The target is L-rhamnose mutarotase from Actinomycetes.

Target sequence: MPDPRDDRSETLAWRTRLLPGMEQEYTRVHRRIPEPVADALRAAGVVRWRIWRDGITLFHAIETTDGMAEMGRRMALRGAVDPEWDELIATMVDAAEGSYGSLPLVWGMDARRQFDGGSTAGSD

Starting nanobody, numbered sequentially along the chain: EVQLVESGGGLVQPGRSLTLSCAASGFTVSSFRMGWYRQAPGKQRELVAAIFGGKINYADSVKGRFTISRDNAKNSIYLQMNSLRPEDTALYYCAALHAQILIEYWGQGTQVTVSS

Here is the predicted structure of the unmutated complex.
Amino acid sequence: MPDPRDDRSETLAWRTRLLPGMEQEYTRVHRRIPEPVADALRAAGVVRWRIWRDGITLFHAIETTDGMAEMGRRMALRGAVDPEWDELIATMVDAAEGSYGSLPLVWGMDARRQFDGGSTAGSD
Amino acid sequence: EVQLVESGGGLVQPGRSLTLSCAASGFTVSSFRMGWYRQAPGKQRELVAAIFGGKINYADSVKGRFTISRDNAKNSIYLQMNSLRPEDTALYYCAALHAQILIEYWGQGTQVTVSS
Repeated sequence: MPDPRDDRSETLAWRTRLLPGMEQEYTRVHRRIPEPVADALRAAGVVRWRIWRDGITLFHAIETTDGMAEMGRRMALRGAVDPEWDELIATMVDAAEGSYGSLPLVWGMDARRQFDGGSTAGSD
Repeated sequence: EVQLVESGGGLVQPGRSLTLSCAASGFTVSSFRMGWYRQAPGKQRELVAAIFGGKINYADSVKGRFTISRDNAKNSIYLQMNSLRPEDTALYYCAALHAQILIEYWGQGTQVTVSS
């Protein structure tokens, strides 16, 4: 298996947490994010990004062409695309240690097979 | 490549001061929530101070003694630590968090030891 295309993309699960009371405002502003931000994410390799909310806990499923680390590096090199948007999001998301992180895959299946969580791309 | 490089740690006597520095490369510090964290042996890593935009947060245990600052021209953050106490002994890490893209970067840490 010489390349990472076994599941056609590198998908990661992430958990983040909102500051208490930010649930509705976070949902409202994410009805549509600024187009330059969305464009930058696509250029950095984001194929699909979905967010679910349970109270103040957010669950992210992020599919990238080259992994989260490479996507993050490309975004960091690009710099701030929309500083006001970045500040807005920062007022809502809890940055305390332990409030965010990747989630280990336990199990999956598709139409052809099952697989366990033993196959992991580089993290962080 | 993205890097965070801490410096300025060392052994100091109680009541003295130290300044920690964190130089960032590969990203712009003003675009990230920058922070100092510390971990003492046997304890969980804890936030010491954070800065983003015009907002600064401190842990209660360091308020009035520690000051975080950011120098955008040098792409660096600093932690001025005054009136050091033995309980400040820890490995101090520089960290950057980008809330939108869910990435974090950590330095390797610099040791601060406060002892007679």

All structures and binding outcomes described here come from computation rather than experiment.

The first mutant, L102→E in the binder's CDR3, is predicted to bind worse than the starting design, which remains the baseline. L102 lies against target W14, T16, W49 and H60, whereas the mutant cannot be placed reliably. With the loop seated this way, a charge is probably a poor substitute for leucine among these largely aromatic neighbors.

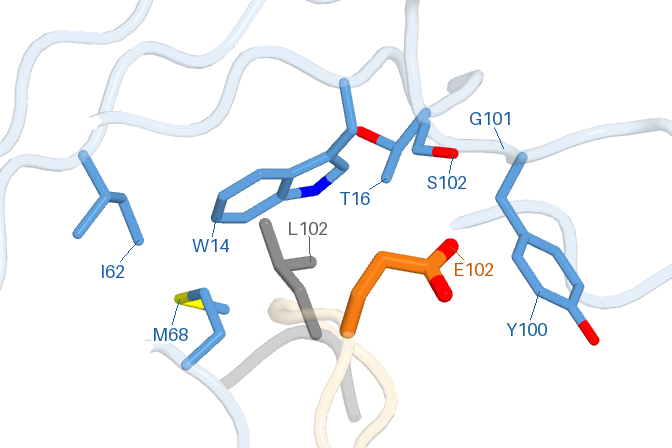
L102→E near target W14, T16, I62 and M68, with the old side chain in gray, the new one in orange and target residues in blue. Here and below, any dashes link polar atoms that lie close in one sampled model; the description keeps to bonds found in a majority of the models.

Y105→D, also in CDR3, ranks lower than the baseline. The tyrosine hydrogen-bonds to the backbone of target G72 and rests on A76 in the same helix. No dependable binding mode emerges with aspartate, which may be too short to reach the helix and has no ring to lay against it.

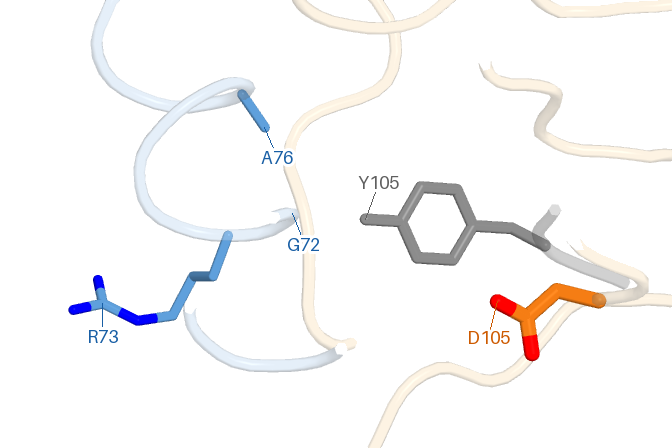
Y105→D beside target G72, R73 and A76.

The CDR3 pair H98→R and L102→S comes out behind in the prediction. Binder H98 only grazes target D86, while L102 sits against target W14, T16, W49 and H60. Losing that packing to a small polar serine is a plausible cause, but the mutant's placement is uncertain and the arginine may also contribute.

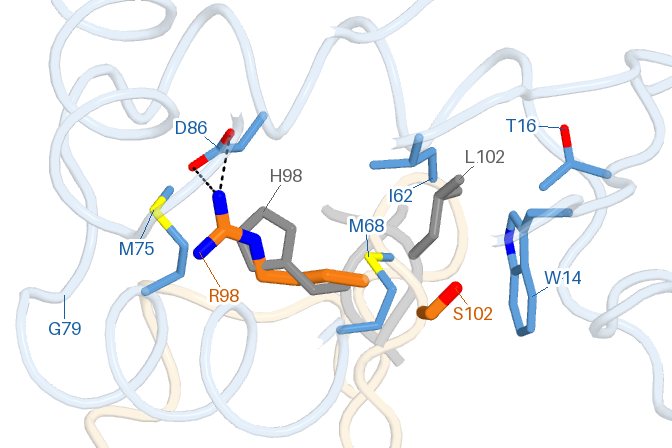
H98→R and L102→S with target W14, T16, M75 and D86.

With H98→N and A99→L in CDR3, the binder is predicted to bind better, and both mutations enter the baseline. N98 brushes target D86 much as histidine does. A99 scarcely reaches target I89, A90 and V93, whereas L99 settles against target V93, A95 and Y100. The added nonpolar contact probably explains the gain, although neither mutation is tested alone.

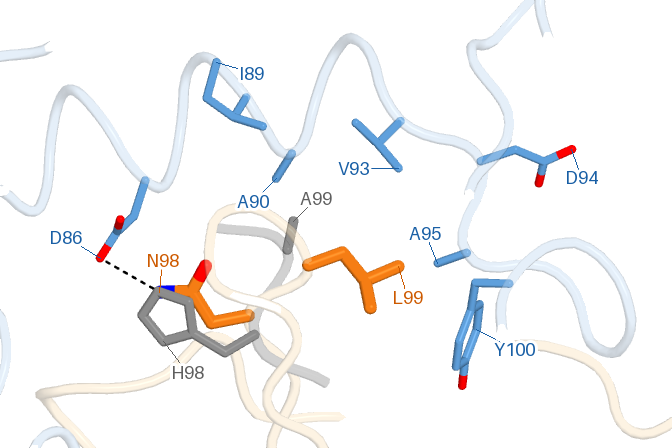
H98→N and A99→L with target D86, V93, A95 and Y100.

Combining Q100→I and E104→M in CDR3 gives a mutant that ranks far lower. In the baseline, binder Q100 lies against target W85 and I89, and E104 skims target W14 and Y100. Both mutations remove polar groups, but without a trustworthy model of the complex the loss cannot be assigned to either.

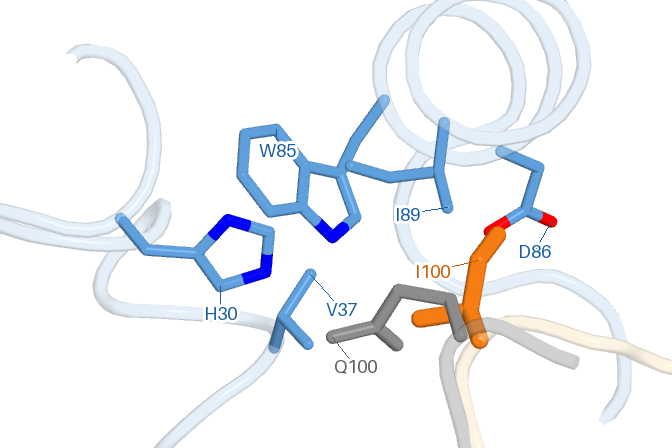
Q100→I near target W85, D86 and I89.

The CDR3 mutant L102→I is predicted to bind worse. Isoleucine keeps leucine's contacts with target W14, W49, H60 and M68 but loses the one with I62. Because the two side chains are alike in size and hydrophobicity, the result suggests that shape matters here, with branching next to the backbone fitting less well.

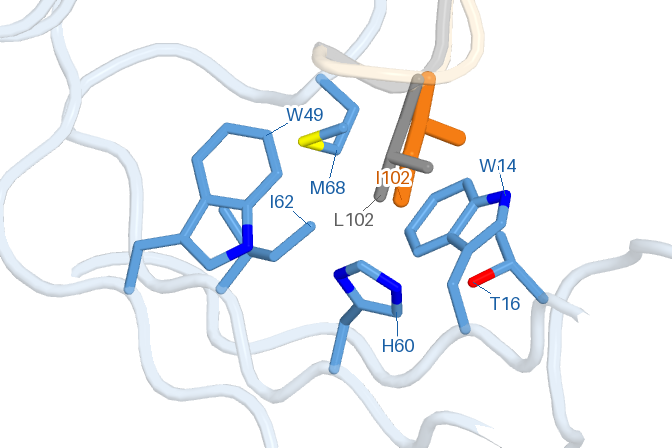
L102→I among target W14, W49, H60, I62 and M68.

S31→T in CDR1, together with I101→R in CDR3, ranks lower. Binder position 31 trades a hydrogen bond to the backbone of target A80 for packing against D86 and E87. R101 retains isoleucine's contact with target M75 and loses L41, while adding a hydrogen bond to the V81 backbone and a salt bridge with D86. Elsewhere, binder Y37 and L47 gain target E97 and binder F52 gains target V93, but Y105 loses its bond to target G72. The new interactions may not repay the cost of burying a charge and giving up existing contacts.

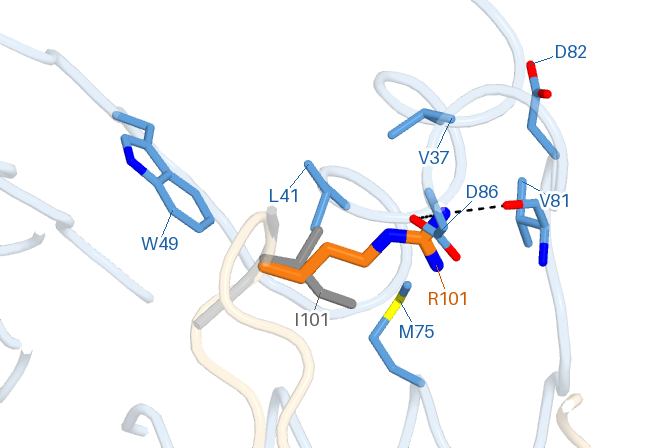
I101→R with target L41, M75, V81 and D86.

The mutant carrying I103→N and E104→H in CDR3 comes out far behind in the prediction. Baseline I103 rests on target G72, while E104 has only slight contact with target W14 and Y100. Asparagine may cover the exposed helix surface at that glycine less well than isoleucine, but there is no reliable structure to separate the two effects.

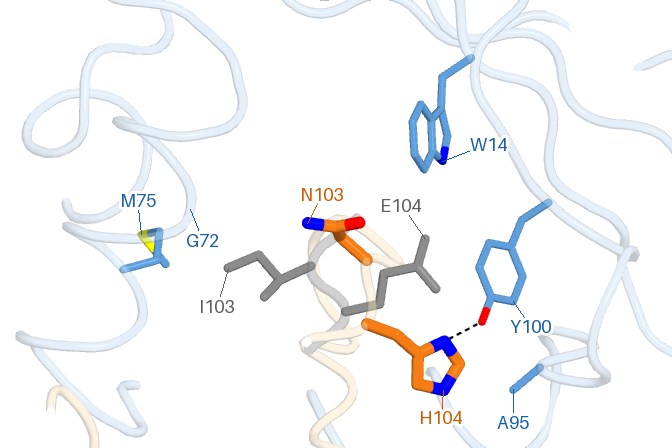
I103→N and E104→H near target W14, G72 and Y100.

L99→W with Y105→E, both in CDR3, is predicted to bind far worse. L99 fits against target V93, A95 and Y100, and Y105 hydrogen-bonds to the target backbone at G72 and R73. The mutant finds no convincing position on the target. Tryptophan could be too bulky for the leucine site, and glutamate cannot ordinarily donate a hydrogen bond as tyrosine can.

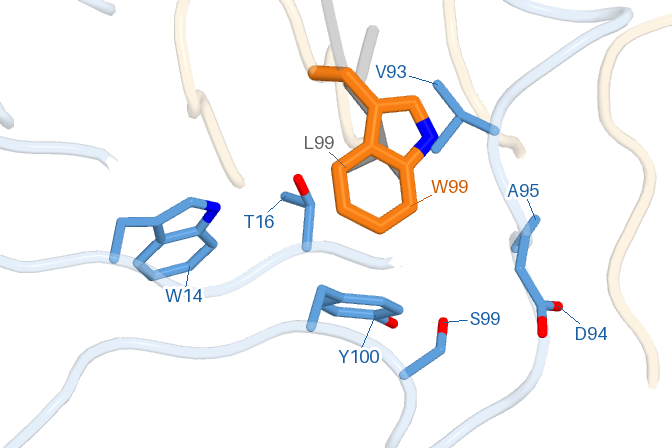
L99→W beside target V93, A95 and Y100.

Pairing R33→W in CDR1 with F52→N in CDR2 leaves the design ranking lower. R33 has no consistent partner in the baseline, whereas W33 meets target A90 and A95. Binder position 52 touches target E87 with either side chain, and framework R45 gains a salt bridge with target E97. These contacts do not account for the decline.

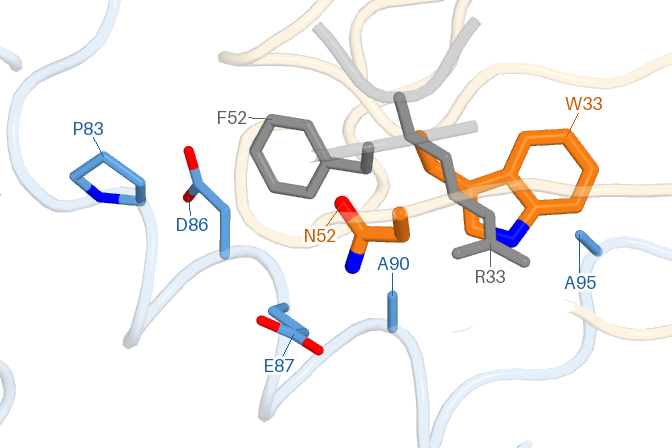
R33→W and F52→N with target E87, A90 and A95.

F27→L in CDR1 ranks about level with the baseline and is not kept. Phenylalanine leans on target A76, which the smaller leucine only just reaches, so this contact appears to contribute little.

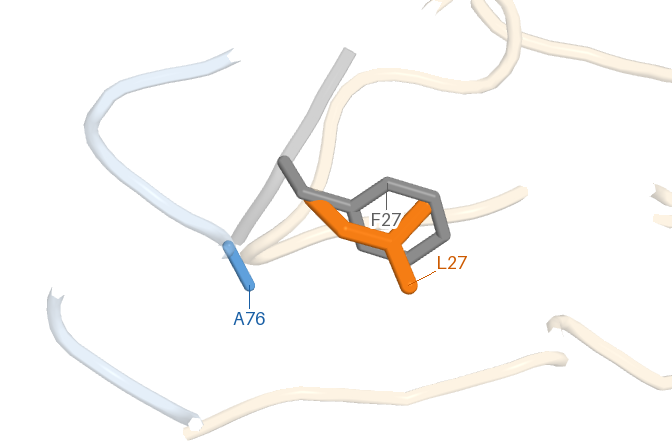
F27→L beside target A76.

The CDR3 mutations Q100→L and Y105→F together come out behind in the prediction. Binder L100 keeps glutamine's contact with target I89 and exchanges W85 for D86. F105 rests on target A76 but lacks tyrosine's hydrogen bonds to the G72 and R73 backbone. Either the missing hydroxyl or a nonpolar group beside the target's aspartate could be responsible.

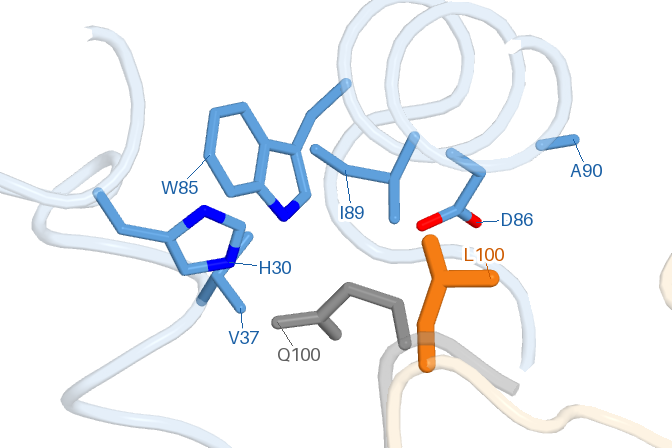
Q100→L near target W85, D86 and I89.

The CDR3 mutations Q100→T and E104→M together rank higher, and both join the baseline. Where glutamine lies against target W85 and I89, threonine meets M75 and hydrogen-bonds to D86. Binder M104 packs against target Y100, which glutamate only skims. The binder also shifts: its framework Y37 bonds to the backbone of target A95, its L99 moves from target V93 and A95 to D86 and A90, and its L102 leaves target W14.

Since E104→M also appears in the much poorer mutant with Q100→I, the difference between those two designs lies at binder position 100. Threonine and isoleucine both branch next to the backbone, so threonine's smaller size or its hydroxyl, a natural partner for aspartate, is the likely advantage. The methionine's own contribution remains unresolved.

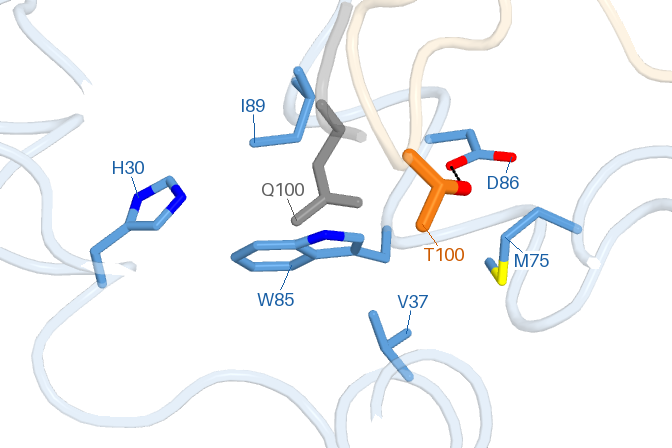
Q100→T with target M75, W85, D86 and I89.

With S31→G in CDR1 and L97→I in CDR3, the binder is predicted to bind far worse. S31 makes only glancing contact with target G79, A80 and D86, as L97 does with target A95, and the mutant has no well-defined placement. Such light contacts do not explain so large a loss, which might instead reflect altered loop conformations.

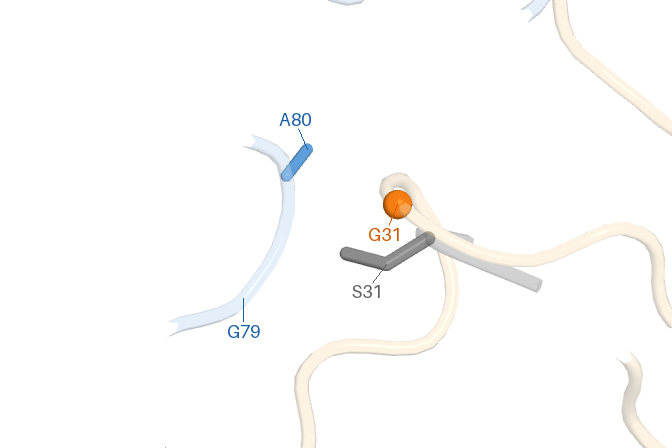
S31→G near target G79 and A80.

G54→D in CDR2 leaves the prediction essentially unchanged, and the baseline stands. Neither residue holds a lasting contact with the target, consistent with a position outside the interface.

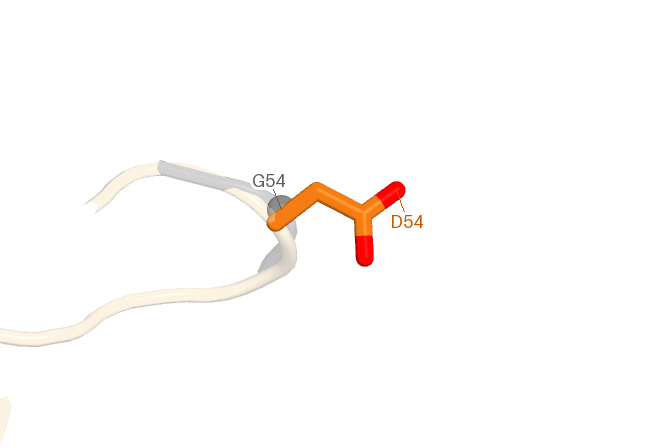
G54→D, with no target residue close enough to be drawn.

N98→F and I103→F in CDR3 come out about even with the baseline and are not carried forward. Binder position 98 loses its faint contacts with target M75 and A76, while position 103 moves from target M68 to A69 and G72. As the binder repositions, its E1 reaches target L77, and its V2 packs and forms a backbone hydrogen bond with target A76. Meanwhile, binder F32, Y37 and F52 lose contacts with target A76, A95 and D86, respectively. The gains and losses may simply cancel.

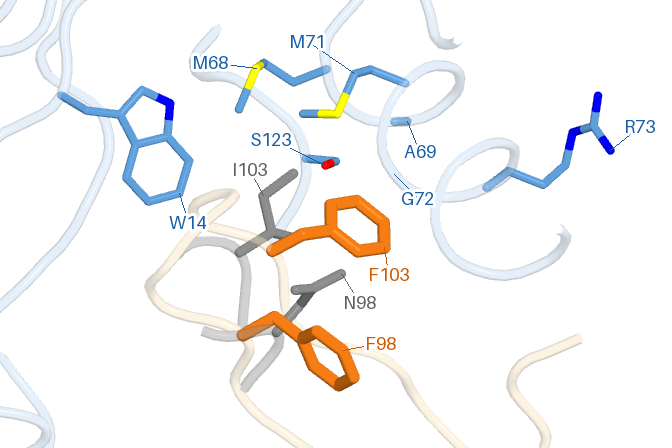
N98→F and I103→F with target M68, A69 and G72.

L102→E in CDR3, now made on the current baseline, is predicted to bind better and is kept. Here leucine touches target T16 and V93 rather than its original aromatic cluster. E102 hydrogen-bonds to target T16 and Y26, lies against Y26, and makes a backbone hydrogen bond with W14. Binder R45, L97 and L99 gain packing against target E97, Y100 and I89, respectively, while binder R33 loses target A95.

The same mutation ranks lower in the starting design, so its effect depends on the other CDR3 changes. These probably reseat the loop so that the carboxylate can reach two hydroxyl groups, offsetting the cost of taking a charge out of water.

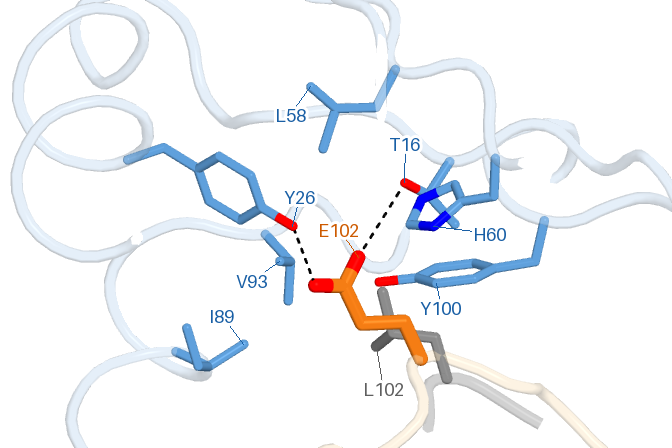
L102→E among target T16, Y26, H60 and V93.

The best design overall carries H98→N, A99→L, Q100→T, L102→E and E104→M, all in CDR3. It ranks far higher than the start, and its interface is predicted with moderate confidence.

Final sequence: EVQLVESGGGLVQPGRSLTLSCAASGFTVSSFRMGWYRQAPGKQRELVAAIFGGKINYADSVKGRFTISRDNAKNSIYLQMNSLRPEDTALYYCAALNLTIEIMYWGQGTQVTVSS

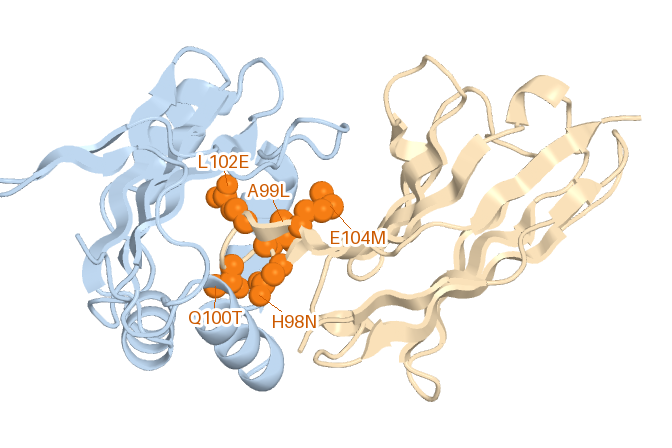
The whole final complex, with the target in pale blue, the binder in pale orange and side chains that differ from the start as orange spheres.

Against this target, the predictions favor a CDR3 that combines nonpolar packing with a few well-partnered polar groups. Binder position 99 suits leucine, against target D86, I89 and A90, and position 100 suits a small hydroxyl-bearing residue that bonds to target D86. Glutamate is favored at 102 when the loop presents it to target T16 and Y26. Hydrophobic binder residues surround these: I101 on target W49, M71 and M75, I103 on target W14 and M68, and L97 and M104 on target Y100. Outside CDR3, the binder's aromatic F32 and F52 cover target helices, while its Y37 and R45 engage target A95 and E97.

The predictions disfavor aspartate in place of binder Y105 and isoleucine in place of L102. They also disfavor combinations containing tryptophan at 99, isoleucine or leucine at 100, arginine at 101, asparagine at 103, or glycine at 31 with isoleucine at 97, although most of these effects are not isolated. Extra contacts alone do not ensure a higher rank, and a rejected mutation can merit another test once the loop around it has moved.